Engineer: The target is an Hpt domain protein from Phycisphaeraceae: MSQVPEPLLSEFADDPDMRELVEMFVEELPGRVSSIEAALAEGLLEDLARLSHQLKGAAGGYGFMPITDAAREVEALAKSGAELDALRGEVDALLGLCRRAQA

The starting nanobody, numbered sequentially rather than by an antibody scheme, is: QVQLQESGGGLVQAGGSLRLSCAASGRTSGILVMGWFRQAPGKEREFVAAIRWIMGSTKYVDSVKGRFTISRDNSKNTVYLEMNSLKPEDTAVYYCGALVAYTDGSGEDTYEMYWGQGTQVTVSS

Structure prediction before any mutation:
């Protein structure tokens, strides 16, 4: 019937020095998701590139390389002025990963 | 590439206060988060508090909520831990930690966790 989305787990889930730091990052993701959604809806490409750049630079440090990879694509498209449909597609992919992320 | 210098530890009576500082030097432009961990004798190191460097959001272990406050001064690359209402069970070596991102020569980000030498906090009953 319905399916539960697969969680995206941190590579550092079992590292005792990283656990609470990973939790902090995951707890921030809803706010980052909202900011990226707003930037896309308002066509604010410089903001979208900046927000994506920040997420790209941070996510890998907390063990979420799929988020880093998706954020890299959004940043590149935003900076190049890509067509809106392509940008929306990549933003949707990025936000889907962010929503699945678990500590 | 990053050095962390803790200060502010000492001996204090229960109910007292201390303020810890940790200054980061070296290649600090990529600091993602800084925080404090502590290790009591015979125990594993435990998380105390952390602050996300740019966004300023904080996290605390439950046992220190309401008593400890973490803050930062980005211009000095320094994080602080204000410890109030100290209890004997807060006795530990307190370590500063920092997670730092670097872009390497190929443009790929790498990440490193740095630790200070630790500062002793002793709370007498």
């Amino acid at each position: 019937m319905s399916q539960v989305p697969e969680p995206l787990l941190s590579e550092f889930a079992d590292d005792p020095d990283m656990r609470e730091l990973v939790e902090m990052f995951v707890e921030e993701l809803p706010g980052r998701v909202s900011s990226i959604e707003a930037a896309l809806a308002e066509g604010l490409l410089e903001d979208l590139a900046r927000l994506s750049h920040q997420l790209k630079g941070a996510a890998g440090g907390y063990g979420f390389m799929p988020i880093t990879d998706a954020a890299r694509e959004v940043e590149a498209l935003a900076k190049s002025g890509a067509e809106l449909d392509a940008l929306r597609g990549e933003v949707d992919a990025l936000l889907g990963l962010c929503r699945r992320a678990q500590a | 590439q990053v050095q962390l210098q803790e200060s502010g530890g000492g001996l204090v009576q229960a109910g007292g206060s201390l303020r810890l500082s940790c200054a980061a030097s070296g290649r600090t432009s990529g600091i993602l988060v800084m925080g404090w961990f502590r290790q009591a004798p015979g125990k594993e190191r435990e998380f105390v508090a952390a602050i996300r460097w740019i966004m300023g959001s904080t996290k605390y272990v439950d046992s220190v909520k309401g008593r400890f406050t973490i803050s930062r001064d980005n211009s000095k690359n320094t994080v602080y831990l204000e410890m109030n209402s100290l209890k004997p069970e807060d006795t530990a070596v307190y370590y500063c930690g920092a997670l730092v991102a670097y872009t390497d020569g190929s443009g790929e980000d790498t990440y490193e966790m740095y630790w200070g030498q630790g500062t002793q906090v002793t709370v007498s009953s």

All structures and binding outcomes here are computed, not measured.

How does a mutant with A50→Y and S57→H in the binder's CDR2 fare?

Analyst: A50 rests against target M24, and S57 hydrogen-bonds to target E28. Predicted affinity is far lower than for the starting design. The mutant cannot be placed reliably on the target. Tyrosine may be too bulky beside M24, but the substitutions cannot be judged separately.

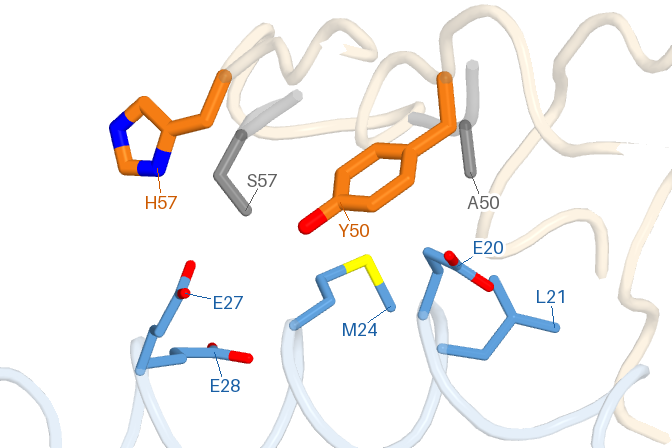
A50→Y and S57→H near target M24 and E28, with old side chains gray, new ones orange and target residues blue. Throughout, dashed lines are the polar contacts of just the one model drawn; the description keeps to bonds found in a majority of the models.

Engineer: What about L32→D and V33→Y in CDR1?

Analyst: L32 contacts target A58, while V33 lies against target L21 and Y62. The pair is expected to reduce affinity. D32 hydrogen-bonds to Y62, and Y33 meets target L21 and M24. Binder E108 gains salt bridges to target K56 and R72, but binder A50 and R52 lose their packing against M24, suggesting that the larger ring displaces its neighbors.

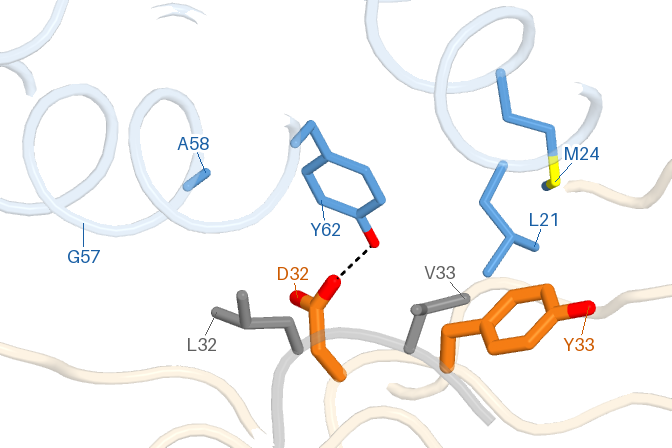
V33→Y and L32→D with target L21, M24, A58 and Y62.

Engineer: And L32→W with R52→N in CDR2?

Analyst: L32 touches target A58. R52 lies against target M24, E28 and Y62, with a salt bridge to E28 and a hydrogen bond to Y62, but sits near the like charge of target R32. This mutant is far inferior by the score. W32 spreads over target Q54, G57 and A58, N52 holds only E28, and binder A50 loses M24. Poorer coverage of M24 or the bulk of tryptophan could be responsible.

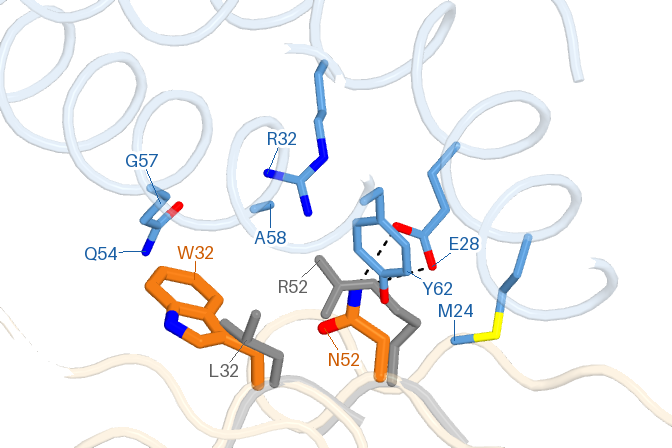
R52→N and L32→W with target M24, E28, R32, Q54, A58 and Y62.

Engineer: What does A50→G do alone?

Analyst: It removes the methyl group that meets target M24, and is computed to be unfavorable. Glycine only grazes M24, although binder V33 now reaches it and binder M55 reaches target E28. Alanine probably fills a small hydrophobic space, and may also steady the backbone.

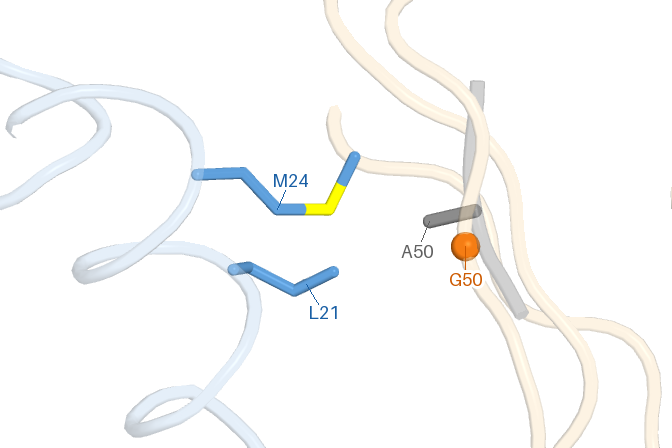
A50→G beside target L21 and M24.

Engineer: How about A50→L and K59→N in CDR2, with A101→R and D109→Q in CDR3?

Analyst: A50 contacts target M24, while K59 lies along target E20, E23 and M24 and forms salt bridges with E23 and E27. A101 brushes target G57, and D109 brushes K56 and G57. The set is predicted to be severely damaging, so the starting design remains the running best. No dependable binding arrangement emerges. Crowding at position 50 and loss of the lysine's charge are both plausible causes.

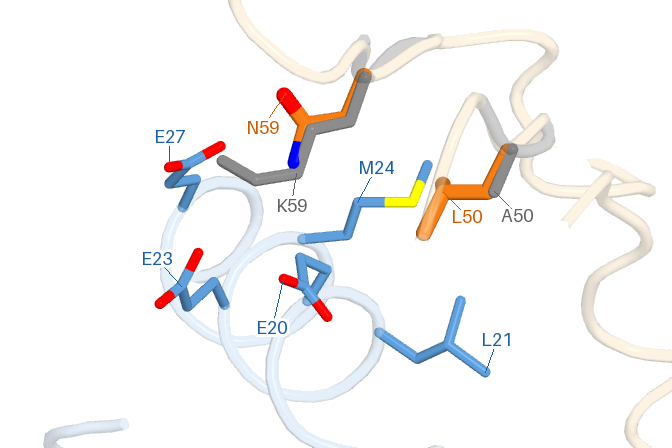
K59→N and A50→L, laid onto the earlier design's pose, near target E20, E23, M24 and E27.

Engineer: What happens with R52→G and S57→Y?

Analyst: R52 spans target M24, E28 and Y62, and S57 hydrogen-bonds to E28. The pair is expected to enhance affinity and becomes the running best. Y57 leans on E28, G52 makes little contact, and binder V33 takes over from A50 against M24. The arginine's salt bridge appears dispensable, perhaps because repulsion from target R32 offsets it, though neither substitution can be credited alone.

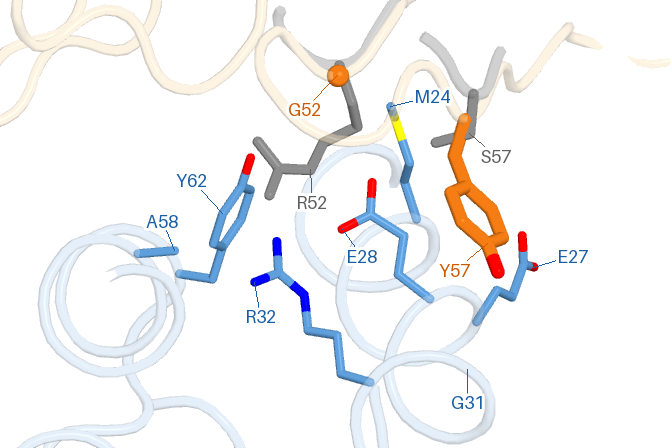
R52→G and S57→Y with target M24, E28, R32 and Y62.

Engineer: From that design, what does Y57→L do?

Analyst: Y57 rests on target E28. Leucine is predicted to be tolerated, with no clear change, so tyrosine stays. L57 touches target M24, E27 and E28, while binder L32 gains target Y62 and binder A50 regains M24. These contacts may simply compensate for the lost ring.

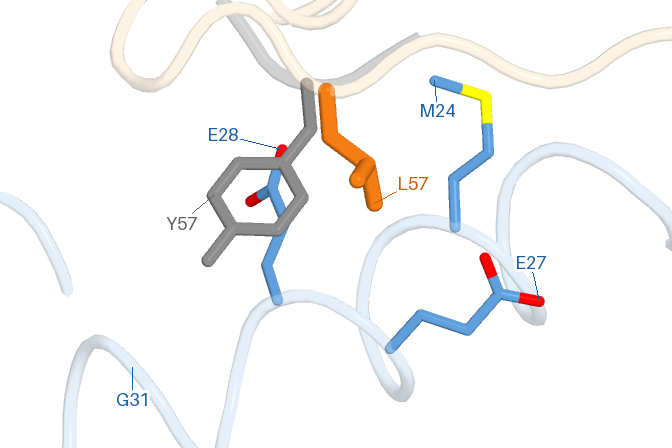
Y57→L beside target M24, E27 and E28.

Engineer: And Y57→K together with L99→Y, A101→Q and Y111→S in CDR3?

Analyst: Y57 contacts target E28, L99 covers target G61 and Y62, A101 skims target G57, and Y111 lies over target G60 and G61. Predicted affinity is much lower. K57 forms a salt bridge with target E27, and Y99 and Q101 hydrogen-bond to the backbone of G61 and G57, respectively. However, S111 hardly reaches G61, and binder L32, V33 and M113 lose target A58, Y62 and L21, respectively. The polar gains probably cannot replace that packing.

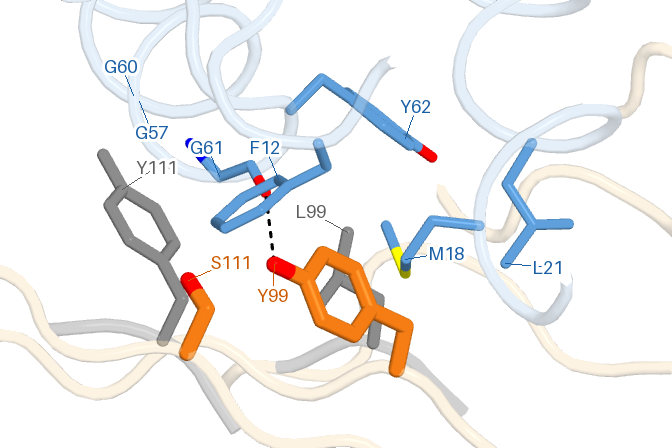
L99→Y and Y111→S with target M18, G60, G61 and Y62.

Engineer: What about Y111→W?

Analyst: Y111 covers target G60 and G61. Tryptophan is predicted to be advantageous and joins the running best. It keeps those contacts, extends to target G57 and M65, and hydrogen-bonds to the G57 backbone. Binder D109 also gains a salt bridge with target K56. Glycines leave the helix backbone exposed, which likely suits a broad, flat ring.

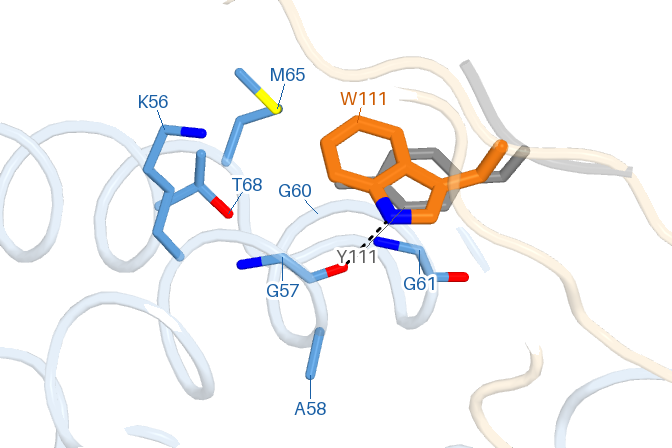
Y111→W with target K56, G57, G60, G61 and M65.

Engineer: How do A50→Y, G52→W, Y57→V and T58→R fare in CDR2?

Analyst: A50, G52 and T58 have only glancing contact with target M24, as A50 does with L21, and Y57 meets target E28. The combination is computed to be highly unfavorable. Its position on the target is uncertain. Two large rings may overfill the space around M24, consistent with the earlier mutant containing Y50.

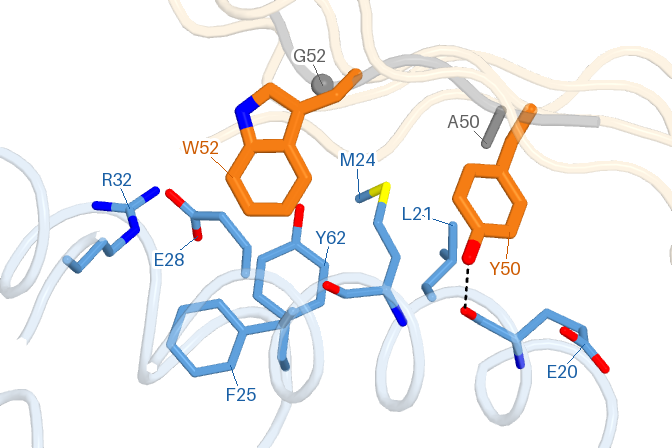
G52→W and A50→Y with target L21, M24, E28 and Y62.

Engineer: And Y57→R with L99→D, G107→L and D109→G in CDR3?

Analyst: Y57 touches target E28, and L99 covers target G61 and Y62. G107 grazes target K56, with which D109 forms a salt bridge. This mutant is expected to reduce affinity sharply. It has no trustworthy modelled complex, but burying aspartate in leucine's place and removing a salt bridge could both be costly.

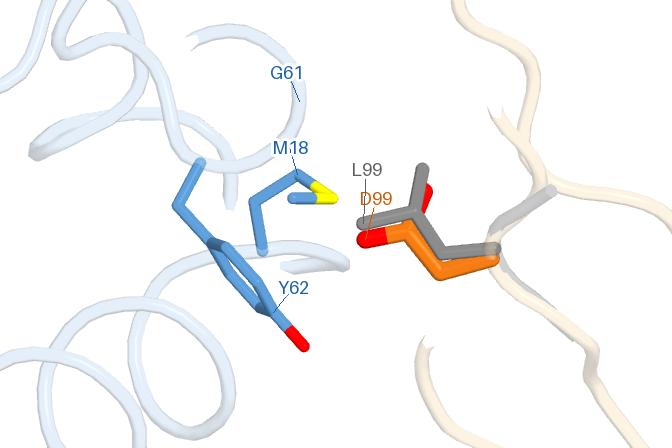
L99→D, laid onto the earlier design's pose, near target M18, G61 and Y62.

Engineer: What does T58→S do?

Analyst: T58 only brushes target M24. Predicted affinity is essentially unchanged, and threonine stays. Serine makes no lasting target contact, so this position probably contributes little directly.

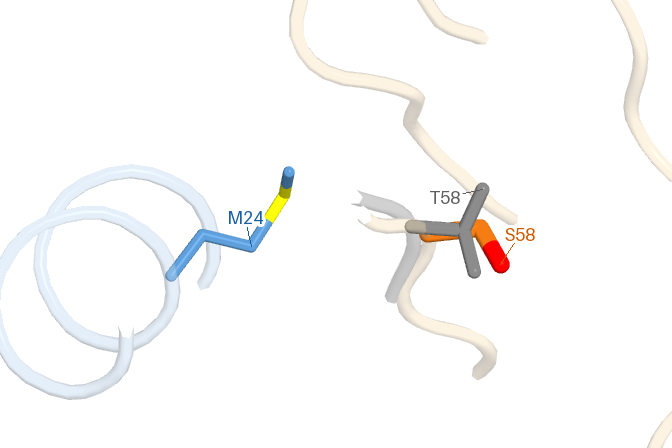
T58→S near target M24.

Engineer: And A101→H?

Analyst: A101 just reaches target G57. The mutant is about level by the score and is not carried forward. Histidine settles against G57, binder D109 switches its salt bridge from target K56 to R72, and binder M113 loses target L21. The gains and losses may cancel.

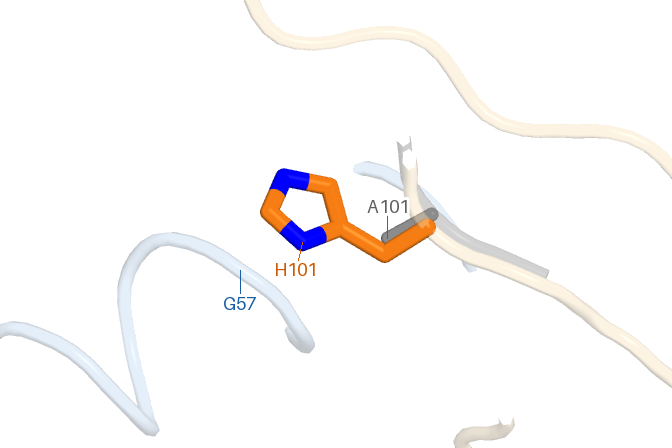
A101→H beside target G57.

Engineer: How about L32→T with K59→R?

Analyst: L32 contacts target A58, and K59 pairs with target E23 and E27 while lying along E20 and M24. The pair is predicted to be damaging. T32 hydrogen-bonds to target Y62, R59 adds a salt bridge to E20, and binder M55 meets target R32. As with D32, a polar residue gives up the A58 contact, which may outweigh the added bridge, though arginine's own effect is not isolated.

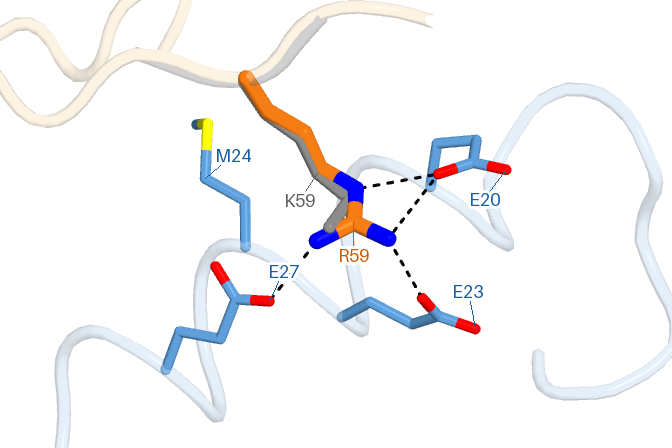
K59→R with target E20, E23, M24 and E27.

Engineer: What happens with G52→L, M55→S and Y57→S in CDR2, plus M113→F in CDR3?

Analyst: G52 skims target M24, M55 skims target R32, Y57 rests on target E28, and M113 touches target L21. The mutant is superior by the score, and all four substitutions enter the running best. L52 fits against M24 and E28, both serines hydrogen-bond to E28, and F113 reaches target M18 as well as L21. The backbone of binder G107 hydrogen-bonds to target K56, while binder V33 and K59 lose packing against M24 and E23, respectively. Fuller hydrophobic contact and neutral partners for E28 probably help, but their shares are unknown.

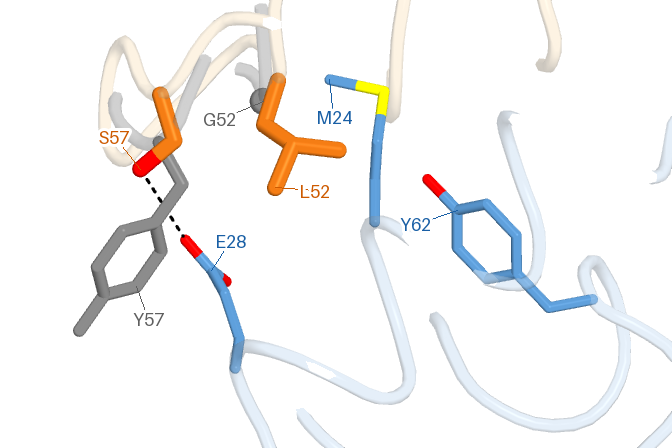
G52→L and Y57→S with target M24, E28 and Y62.

Engineer: And L32→F, L99→F, D109→E and F113→L?

Analyst: L32 contacts target A58 and Y62, L99 covers target G61 and Y62, D109 pairs with target K56, and F113 meets target M18 and L21. The set is computed to be strongly unfavorable. F32 adds target G57 and F99 trades Y62 for M18, but E109 loses K56 and L113 touches only target D17. Binder V33, G107 and W111 also lose target Y62, K56 and M65, respectively. The altered sizes may disturb a close fit across CDR1 and CDR3.

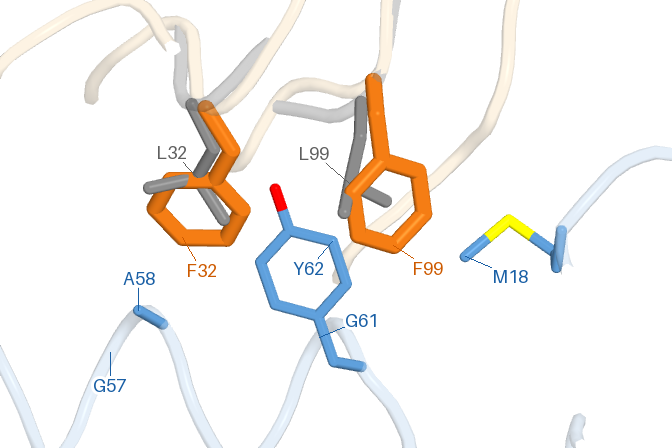
L32→F and L99→F with target M18, G57, A58, G61 and Y62.

Engineer: Which design is best overall?

Analyst: It carries R52→L, M55→S, Y111→W and M113→F, with position 57 back at serine. Its predicted affinity is far higher than the starting design's, and its interface is modelled confidently. Its sequence is: QVQLQESGGGLVQAGGSLRLSCAASGRTSGILVMGWFRQAPGKEREFVAAILWISGSTKYVDSVKGRFTISRDNSKNTVYLEMNSLKPEDTAVYYCGALVAYTDGSGEDTWEFYWGQGTQVTVSS

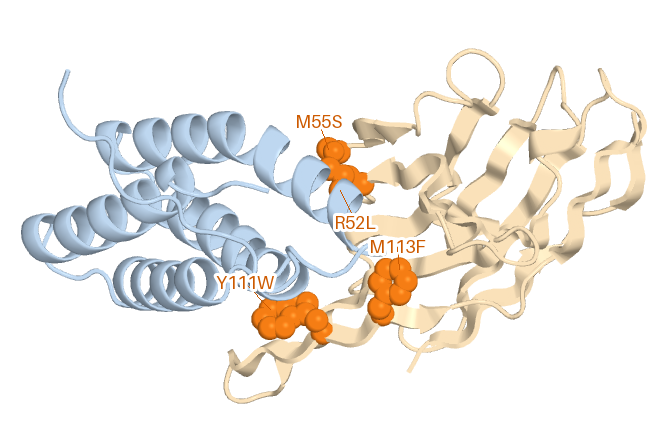
The final complex, with the target pale blue, the binder pale orange and side chains that differ from the start as orange spheres.

Engineer: What does this target want from a binder?

Analyst: The predictions favor a broad aromatic ring at binder position 111 over target G57, G60 and G61. Tryptophan there is the only gain isolated by a single substitution. They also favor hydrophobic coverage of target M18, L21, M24, A58 and Y62, supplied by binder L32, V33, A50, L52, L99 and F113.

Around that core, the favored design has serines at 55 and 57 for target E28, K59 for target E23 and E27, and D109 for target K56. Binder framework residues F37, R45 and W115 meet target D17, and F47 meets target E20, though none is varied here.

The predictions argue against glycine at binder position 50. Less certainly, because those substitutions come in groups, they disfavor bulk at 50, polar or aromatic replacements for the leucines at 32 and 99, and a small residue at 111. Extra salt bridges or hydrogen bonds are not expected to help when they cost hydrophobic packing.